Antibody mutations against a P-II family nitrogen regulator

The target, a P-II family nitrogen regulator from Eubacteriales: MKDTKYELLIVIANQGYSGLIMDAARSENAGGGTVIHAKGTGMERAEQFLGVSLAAEKEMVLIVIKREDKNRIMRAIMDQAGTASKARSVILSLPVTSTAGLRLLEDEEPEAGIEE

The starting antibody Fv: VH: QVQLTESGPGLVAPSQSLSITCTVSGFSLTSSLVHWVRQPPGKGLEWLVVIYNVGDTDYNSALKSRLSISKDNSKSQVFLKMNSLQTDDTAMYYCARLDAKGYWGQGTTLTVSS VL: DIELTQSPATLSVTPGDSVSLSCRASQSVDDSLHWYQQKSHESPRLLIKYATTLQSGIPSRFSGSGSGTDFTLSINSVETEDFGMYFCQQREEYPYTFGGGTKLEIK

This is the structural model for those sequences.
């Protein structure tokens, strides 16, 4: 498989903040993303063996981006939804080695009306 | 053209309450965080509070007992209230978007004096 | 709270001089540090974001460097419109905190 010009961002945040995350990403030309409901297990607890877990409700936002935009998009997300905020986002980036069915706008300028 | 504009009472007596309004344009309060920051005369900047797009809040813990923040998304307004004012609350009060674009209002002066 | 210490408090220079302003954090803020300029009776103006990135519309004579706890704002060939106050701000954690400022004044 050949290396592509894309990266996958995996944003893990507290539930309720995927909209904030996506708005921040879109402000730096990210496309859409996919939101997955998740649970975090950041605490070790004896009650886990009792079948009761107090795992935090999380959301995982998956965003495919152009590699050249990675630092700008990650910074935009952390600027609004980072560790200081209630969203407490953590971002991982992975190189995308190949794609199928993916289509992103290549260049916007100078033409108008170019479709995907 | 993002714009934030503060309006407040100007002069308030000690022990009274402050209410300051930030009116925003060029963006939606449902898509951005708004912060309040103050600056006493001749001094540095002090962060007060943030209200999230979804209405959650984080307060500077040193002032939390006296502060409240709210907003009306449909009027594009953010409201800051501070109780039990003292003379050392005299400052310029700013509302701001503190994201990477760095938009600040012009500020409104509060003087707390008998 | 993360304390930011700026030095020097005042810097007197002649237009055309090159200067450096220091900001030191009490604990690591990685690159989560912004620089602002503030002129008399004006709101702060963002100059440098994330320690090193020049804000759009800011002249290239401004630059930032550093990470962790030690940060520097540099102005190459100061112009008359550059005189005023300069603040650093950390954005690693709430409460956001600001340095005490460096006054850049004409000699």
């Amino acid at each position: 498989m050949k290396d592509t010009k894309y990266e996958l961002l995996i944003v893990i945040a507290n539930q309720g903040y995927s909209g904030l995350i996506m708005d921040a990403a879109r402000s730096e030309n990210a496309g859409g993303g996919t939101v997955i409901h998740a649970k975090g297990t950041g605490m070790e607890r004896a009650e886990q063996f009792l079948g009761v877990s107090l795992a935090a409700e999380k959301e995982m936002v998956l965003i495919v981006i152009k590699r050249e935009d990675k630092n700008r998009i990650m910074r935009a997300i952390m600027d609004q939804a980072g560790t200081a905020s209630k969203a407490r986002s953590v971002i991982l980036s992975l190189p995308v080695t190949s794609t199928a069915g993916l289509r992103l706008l290549e260049d916007e300028e100078p033409e108008a009306g170019i479709e995907e | 053209q993002v714009q934030l504009t503060e309006s407040g009472p100007g002069l308030v007596a000690p022990s009274q309450s402050l209410s300051i309004t930030c009116t925003v344009s060029g963006f939606s309060l449902t898509s951005s965080l708004v912060h309040w920051v103050r600056q006493p005369p001749g001094k540095g900047l002090e962060w007060l509070v943030v209200i999230y797009n979804v209405g959650d809040t984080d307060y500077n813990s040193a002032l939390k007992s006296r502060l409240s923040i709210s907003k009306d998304n449909s009027k594009s307004q953010v409201f800051l209230k501070m109780n039990s004012l003292q003379t050392d609350d005299t400052a310029m009060y700013y509302c701001a978007r503190l994201d990477a674009k760095g938009y600040w209002g012009q500020g409104t002066t509060l003087t707390v004096s008998s | 709270d993360i304390e930011l210490t700026q030095s020097p408090a005042t810097l007197s220079v002649t237009p055309g001089d090159s200067v450096s302003l220091s900001c030191r954090a009490s604990q690591s803020v990685d690159d989560s540090l912004h620089w602002y300029q503030q002129k008399s009776h004006e709101s702060p103006r963002l100059l440098i974001k994330y320690a090193t990135t020049l804000q759009s519309g800011i002249p290239s004579r401004f630059s930032g460097s550093g990470s962790g706890t030690d940060f520097t704002l540099s102005i190459n060939s100061v112009e008359t419109e550059d005189f005023g106050m300069y603040f650093c701000q950390q954005r690693e954690e709430y409460p956001y905190t600001f340095g005490g400022g460096t006054k850049l004044e004409i000699k």

The site spans target helices bearing Tyr17, Leu20, Asp23, Glu28, Arg75, Asp79 and Gln80, and loop residues including Ala84, Ser85 and Lys86. Initially, the heavy chain covers Tyr17, Leu20 and Lys86, while the light chain meets Arg75, Asp79 and Ala84.

All structures and binding outcomes here are computed, not measured. Each candidate is compared with the parent sequence, the best design so far. Antibody residues are numbered sequentially along each chain.

Problem: Should heavy-chain Leu33Ala go into the affinity-maturation round?

Solution: Yes, it is predicted to boost binding. In CDR-H1, leucine packs against target Leu20, which alanine only grazes. Meanwhile heavy-chain Asp56 gains packing on target Tyr17, the heavy-chain Leu98 backbone hydrogen-bonds to target Gln80, and heavy-chain Ala100 reaches target Glu28. The smaller side chain probably lets neighbouring loops settle closer. This becomes the parent sequence.

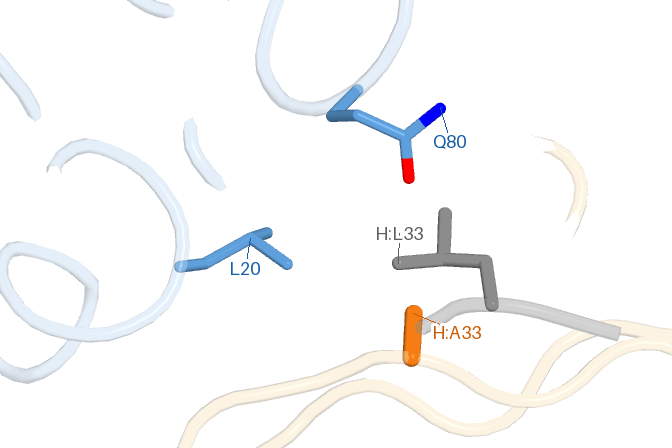
Heavy-chain Leu33Ala near target Leu20 and Gln80, with the old side chain gray, the new one orange and target residues blue. Throughout, dashed lines are the polar contacts of just the one model drawn; only those that persist from model to model count as bonds in the text.

Problem: True or false: heavy-chain Leu98Lys with light-chain Tyr50His weakens binding.

Solution: False, predicted binding strengthens. In CDR-H3, Lys98 hydrogen-bonds to the backbone of target Asp79, replacing the bond to Gln80. In CDR-L2, His50 keeps tyrosine's packing on target Arg75 but not Asp79. Packing on target Ser27 and Gln80 is also lost, so the contacts do not readily explain the gain. Both mutations carry forward.

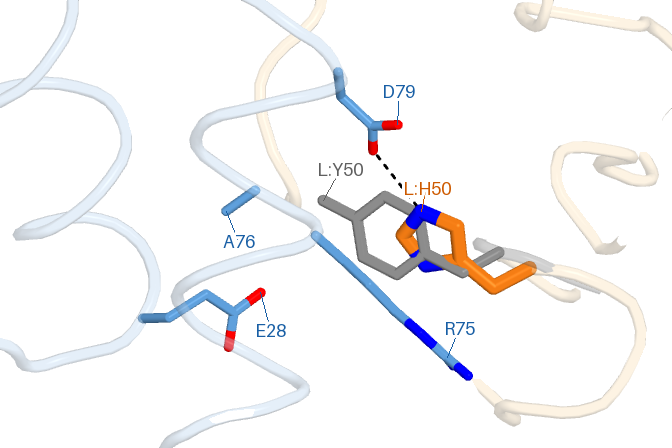
Light-chain Tyr50His with target Glu28, Arg75, Ala76 and Asp79.

Problem: If heavy-chain Asp58Asn and light-chain Asp31Thr were made, would binding suffer?

Solution: Yes, severely, according to the prediction, which finds no reliable complex. In the parent sequence, Asp58 in CDR-H2 forms a salt bridge with target Lys86, and Asp31 in CDR-L1 forms one with target Arg75. Neutral replacements cannot supply either charge pair, a likely cause. The parent sequence stays.

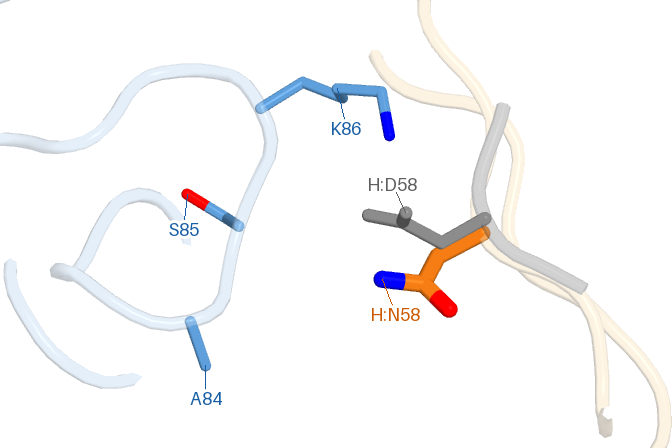
Heavy-chain Asp58Asn laid onto the parent's pose, beside target Ala84, Ser85 and Lys86.

Problem: Would you keep or drop the candidate with heavy-chain Tyr52Gly and Thr57Asp?

Solution: Drop it; predicted binding falls sharply, with no dependable docking. Heavy-chain Tyr52 in CDR-H2 lies against target Tyr17, Ser85 and Lys86 and hydrogen-bonds to the Lys86 backbone. Glycine removes that whole side chain. Heavy-chain Thr57 bonds to target Lys86 through its backbone, which aspartate could also offer, so the missing ring is the likelier culprit.

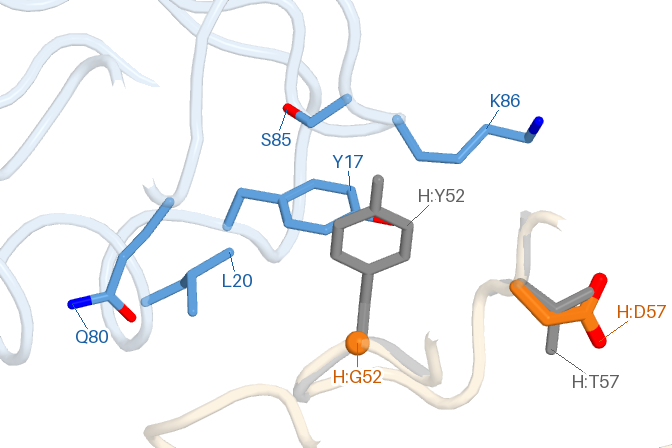
Heavy-chain Tyr52Gly and Thr57Asp laid onto the parent's pose, near target Tyr17, Ser85 and Lys86.

Problem: Do heavy-chain Ser32Asn and Asp56Phe improve complementarity with the target?

Solution: No, modelled binding is far worse and the placement uncertain. Ser32 in CDR-H1 normally hydrogen-bonds to target Asp23, while Asp56 in CDR-H2 hydrogen-bonds to target Tyr17 and rests against Lys86. Phenylalanine cannot make that bond, and asparagine may fit poorly in serine's place. The candidate is discarded.

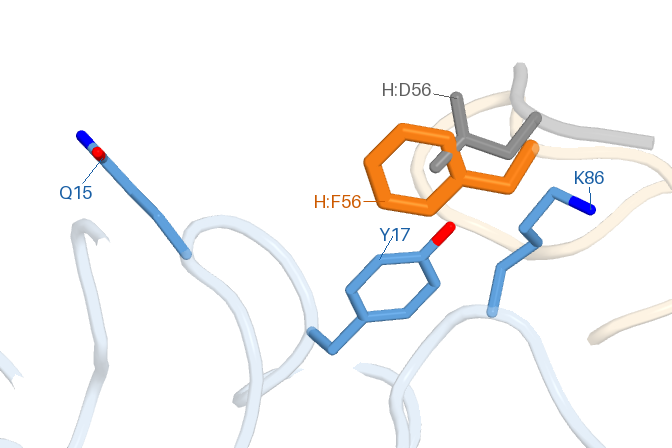
Heavy-chain Asp56Phe laid onto the parent's pose, beside target Tyr17 and Lys86.

Problem: Should heavy-chain Tyr52Leu and Asp58Thr go into the affinity-maturation round?

Solution: No, they are predicted to undermine binding badly, leaving no convincing complex. Leucine is hydrophobic but lacks tyrosine's flat ring and hydroxyl, and threonine lacks aspartate's charge. Both original residues hold target Lys86, so the pair probably loosens that grip from two sides.

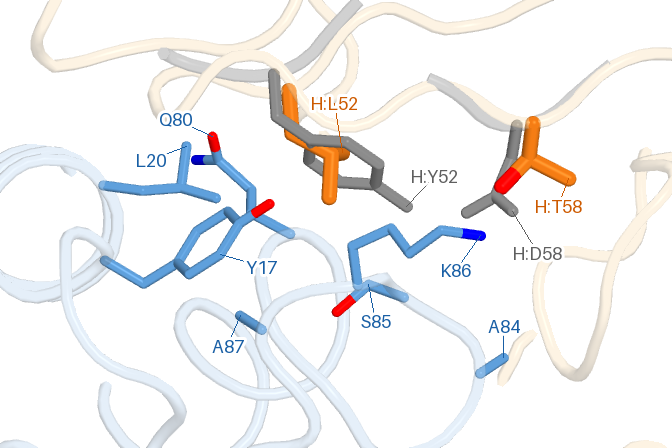
Heavy-chain Tyr52Leu and Asp58Thr laid onto the parent's pose, around target Tyr17, Ser85 and Lys86.

Problem: True or false: heavy-chain Asp58Leu with Asp99Leu weakens binding.

Solution: True, predicted binding is much weaker and no trustworthy pose emerges. Asp99 in CDR-H3 only brushes target Ser27 and Gln80, whereas Asp58 pairs with target Lys86. Every replacement of Asp58 so far removes its charge and fares badly, which implicates the salt bridge, although each has a companion mutation. The parent sequence stands.

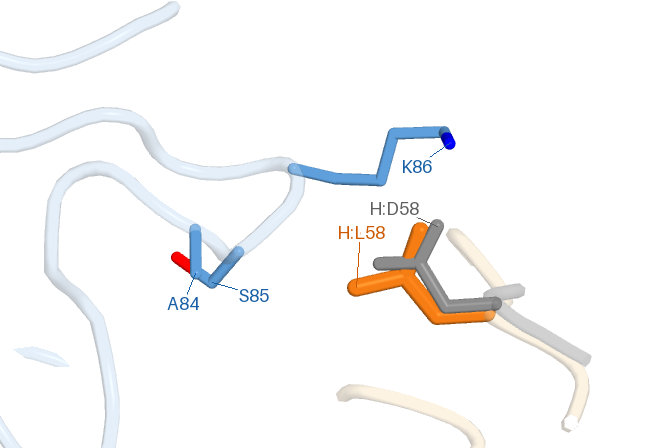
Heavy-chain Asp58Leu laid onto the parent's pose, beside target Ala84, Ser85 and Lys86.

Problem: If light-chain Thr52Ser were made, would binding suffer?

Solution: No, it is expected to hold about steady. Neither residue at this CDR-L2 position makes lasting contact with the target, so losing a methyl group plausibly matters little. The parent sequence keeps threonine.

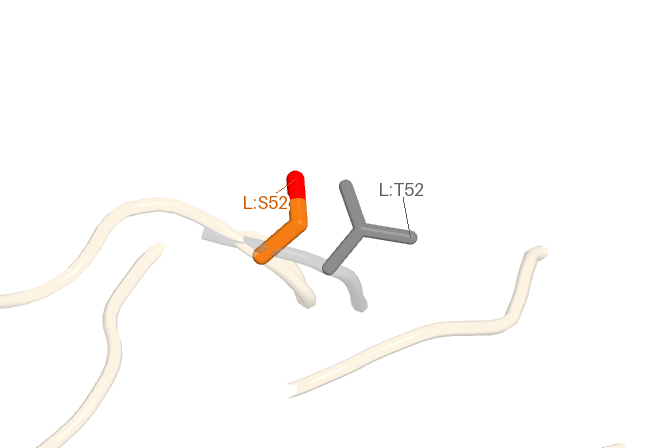
Light-chain Thr52Ser, with no target residue close enough to draw.

Problem: Would you keep or drop the candidate with heavy-chain Ala33Pro and light-chain Glu93Thr?

Solution: Drop it; computed binding suffers greatly. Pro33 packs on target Leu20, but heavy-chain Lys98 loses its bond to target Asp79 and heavy-chain Ala100 leaves target Glu28. Position 93 in CDR-L3 just skims target Ala84 either way. As with leucine, more contact at heavy-chain position 33 may come at the expense of CDR-H3.

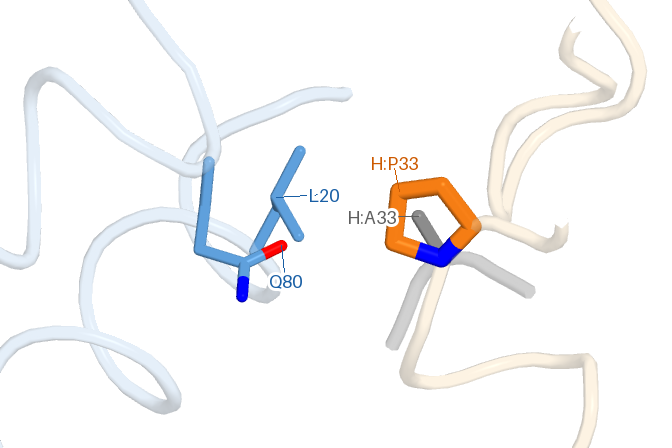
Heavy-chain Ala33Pro near target Leu20 and Gln80.

Problem: Do heavy-chain Ala33Trp and Tyr52Trp improve complementarity with the target?

Solution: No, predicted binding worsens drastically, without a credible docked structure. Alanine sits just short of target Leu20, and tyrosine already fits against target Tyr17, Ser85 and Lys86. Two bulky indole rings probably overcrowd this patch. Neither is kept.

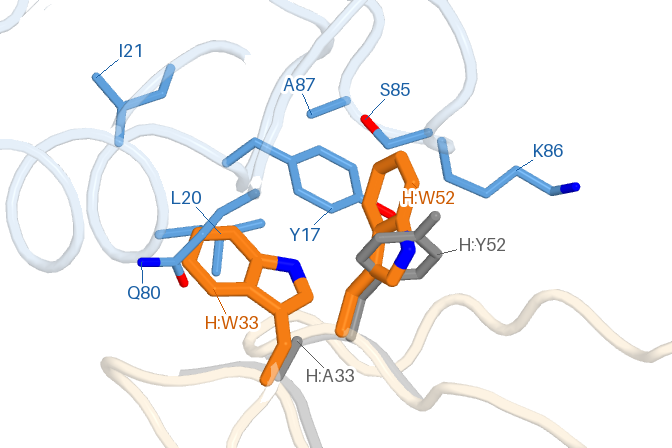
Heavy-chain Ala33Trp and Tyr52Trp laid onto the parent's pose, near target Tyr17, Leu20 and Lys86.

Problem: Should heavy-chain Lys98Leu and Ala100Ser go into the affinity-maturation round?

Solution: Yes, modelled binding improves. The restored Leu98 trades the bond to target Asp79 for its earlier backbone bond to Gln80. Ser100 keeps alanine's packing on target Glu28 and adds a hydrogen bond, as suits a hydroxyl beside a carboxylate. CDR-H3 also regains packing on target Ser27 and Gln80, although heavy-chain Asp99 approaches the like-charged target Asp23. The new bond may help, but it is not tested alone. Both mutations enter the parent sequence.

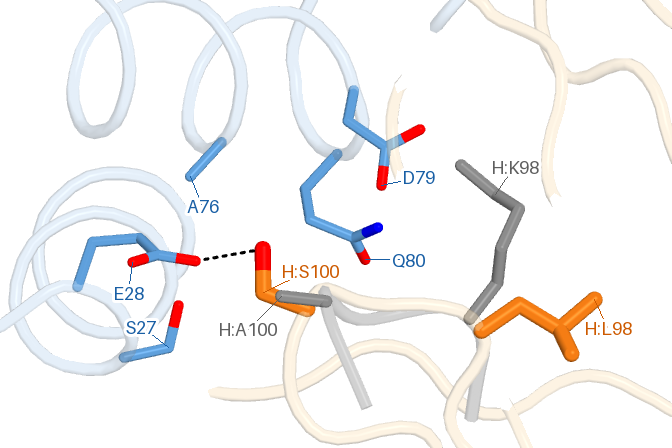
Heavy-chain Lys98Leu and Ala100Ser with target Ser27, Glu28, Asp79 and Gln80.

Problem: True or false: heavy-chain Ala33Leu with Tyr52Trp weakens binding.

Solution: True, by a wide predicted margin. Both new side chains pack on target Leu20, and Trp52 retains tyrosine's other packing partners. However, the bond to the target Lys86 backbone disappears, as do the bonds from heavy-chain Asp56 to target Tyr17 and heavy-chain Thr57 to target Lys86. Extra bulk seems to disrupt the polar network of CDR-H2. The candidate is set aside.

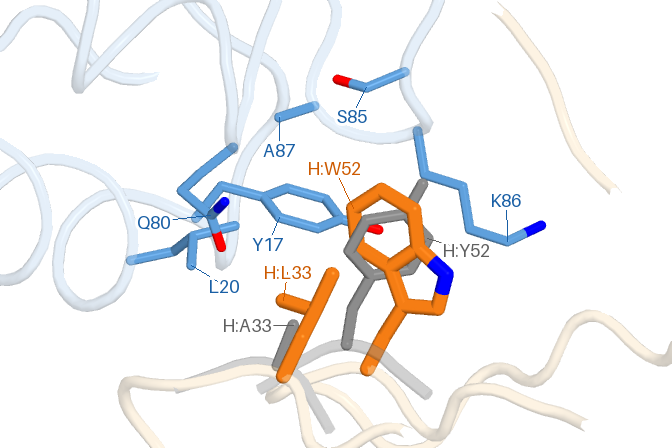
Heavy-chain Ala33Leu and Tyr52Trp near target Tyr17, Leu20, Ser85 and Lys86.

Problem: If heavy-chain Ser31Tyr and Tyr52Phe were made, would binding suffer?

Solution: Yes, the predicted loss is large. In CDR-H1, Tyr31 packs on target Gly19 and makes a backbone hydrogen bond with Leu20, where serine hardly made contact. Phe52 preserves the ring's packing but, lacking a hydroxyl, loses the bond to the target Lys86 backbone. That bond may be crucial, though Tyr31 could share the blame. The parent sequence is unchanged.

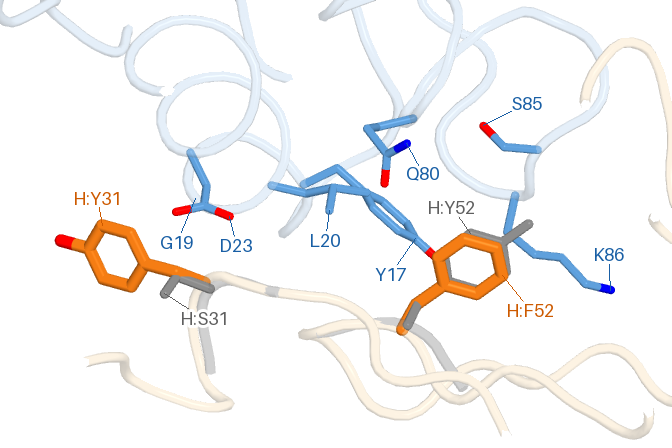
Heavy-chain Ser31Tyr and Tyr52Phe with target Tyr17, Gly19, Leu20 and Lys86.

Problem: Would you keep or drop the candidate with light-chain Glu92Lys and Tyr96Arg?

Solution: Keep it; predicted binding improves. In CDR-L3, Arg96 preserves tyrosine's hydrogen bond to the backbone of target Asp79 and adds a salt bridge to its side chain. Position 92 remains at the fringe of target Ala84, while light-chain Tyr94 shifts from Ala84 to Ser85. The added charge pair is the likeliest explanation, but the mutations are tested, and carried forward, together.

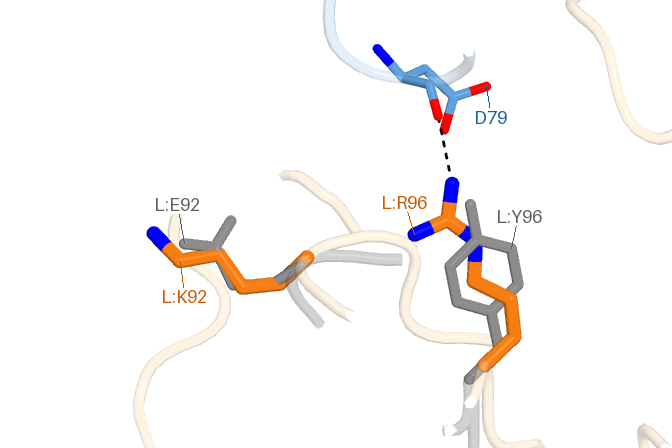
Light-chain Glu92Lys and Tyr96Arg with target Asp79.

Problem: Do heavy-chain Asp56Asn and light-chain Arg91Lys improve complementarity with the target?

Solution: No, computed binding is far poorer, and no reliable pose is found. Asp56 bonds to target Tyr17 beside the positive Lys86, while Arg91 in CDR-L3 forms a salt bridge with target Asp79. Asparagine gives up a charge, and lysine gives up arginine's broad guanidinium group. Either seemingly mild change could be responsible, and neither is kept.

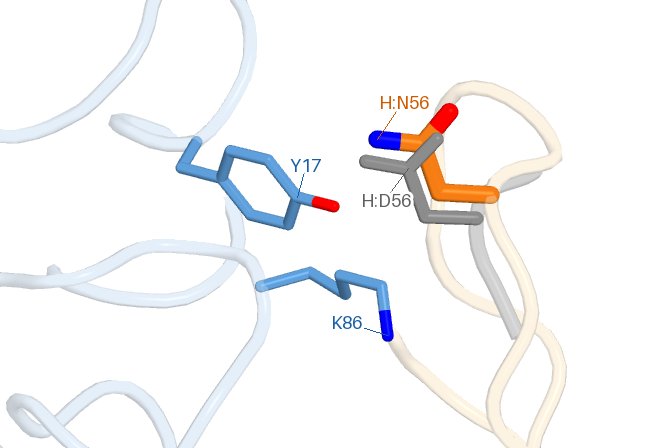
Heavy-chain Asp56Asn laid onto the parent's pose, beside target Tyr17 and Lys86.

Problem: Should heavy-chain Ser32His and Asn53Asp go into the affinity-maturation round?

Solution: No, they are expected to undermine binding severely. His32 packs on target Asp23 without serine's hydrogen bond, and heavy-chain Arg97 loses its salt bridge to that residue. In CDR-H2, Asp53 contacts target Leu20 and its backbone, abandoning asparagine's bond to the Gly16 backbone. The weakened hold on target Asp23 probably contributes.

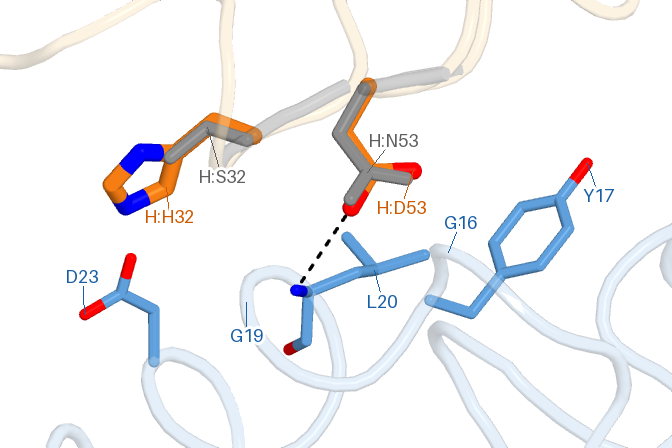
Heavy-chain Ser32His and Asn53Asp with target Gly16, Leu20 and Asp23.

Problem: True or false: heavy-chain Asp56Gly weakens binding.

Solution: True, predicted binding weakens. Glycine scarcely reaches target Tyr17, giving up the hydrogen bond and the packing on Tyr17 and Lys86. Neighbouring heavy-chain Thr57 also loses its backbone bond to target Lys86. This lone mutation suggests that aspartate both binds the target and steadies CDR-H2, consistent with the phenylalanine and asparagine candidates. Asp56 stays.

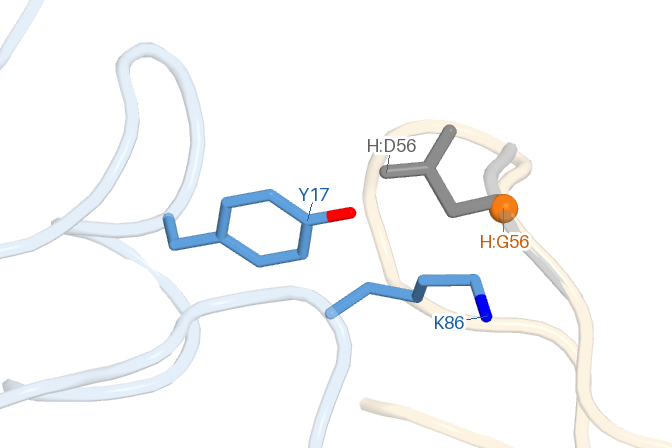
Heavy-chain Asp56Gly beside target Tyr17 and Lys86.

Problem: If heavy-chain Arg97Lys and light-chain Asp31Glu were made, would binding suffer?

Solution: No, it is predicted to improve. Lys97 in CDR-H3 keeps the salt bridge to target Asp23, and Glu31 keeps the one to target Arg75. Nearby, packing is gained on target Gly19 and Ser27, while some contacts with Leu20, Asp79 and Gln80 are lost. The altered side chains may span their gaps more comfortably, but the contacts show no clear cause. Both mutations are kept.

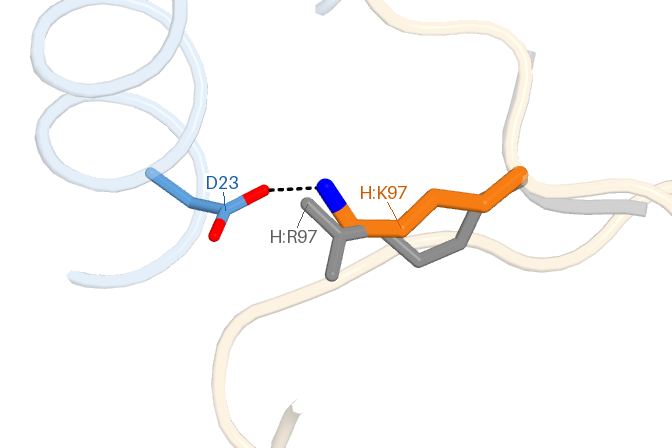
Heavy-chain Arg97Lys facing target Asp23.

That candidate is the best overall, with a confidently modelled interface and far better predicted binding than the start. It carries heavy-chain Leu33Ala, Arg97Lys and Ala100Ser, plus light-chain Asp31Glu, Tyr50His, Glu92Lys and Tyr96Arg.

The final sequence: VH: QVQLTESGPGLVAPSQSLSITCTVSGFSLTSSAVHWVRQPPGKGLEWLVVIYNVGDTDYNSALKSRLSISKDNSKSQVFLKMNSLQTDDTAMYYCAKLDSKGYWGQGTTLTVSS VL: DIELTQSPATLSVTPGDSVSLSCRASQSVDESLHWYQQKSHESPRLLIKHATTLQSGIPSRFSGSGSGTDFTLSINSVETEDFGMYFCQQRKEYPRTFGGGTKLEIK

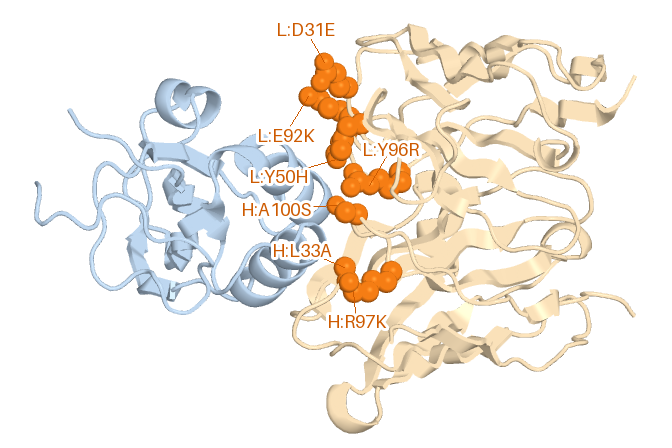
The final complex, with the target pale blue, the antibody pale orange and side chains that differ from the start as orange spheres.

Around target Tyr17 and Lys86, the predictions favor heavy-chain Tyr52, with both ring and hydroxyl, supported by the acidic Asp56 and Asp58. Beside target Leu20, they favor a small alanine at heavy-chain position 33. Target Asp23 suits heavy-chain Ser32 and a positive charge at position 97, while target Glu28 suits the hydroxyl of heavy-chain Ser100 and pairs with light-chain Lys49. The light chain does best with arginines at 91 and 96 facing target Asp79 and an acid at 31 facing target Arg75.

The predictions argue against enlarging heavy-chain positions 32 and 33, replacing heavy-chain Tyr52, or neutralising the acids that face target Lys86 and Arg75. Only heavy-chain Ala33 and Asp56 are supported by single mutations; the other preferences are inferred from paired changes and modelled contacts. Overall, the models favor matched charges and intact hydrogen bonds over added bulk.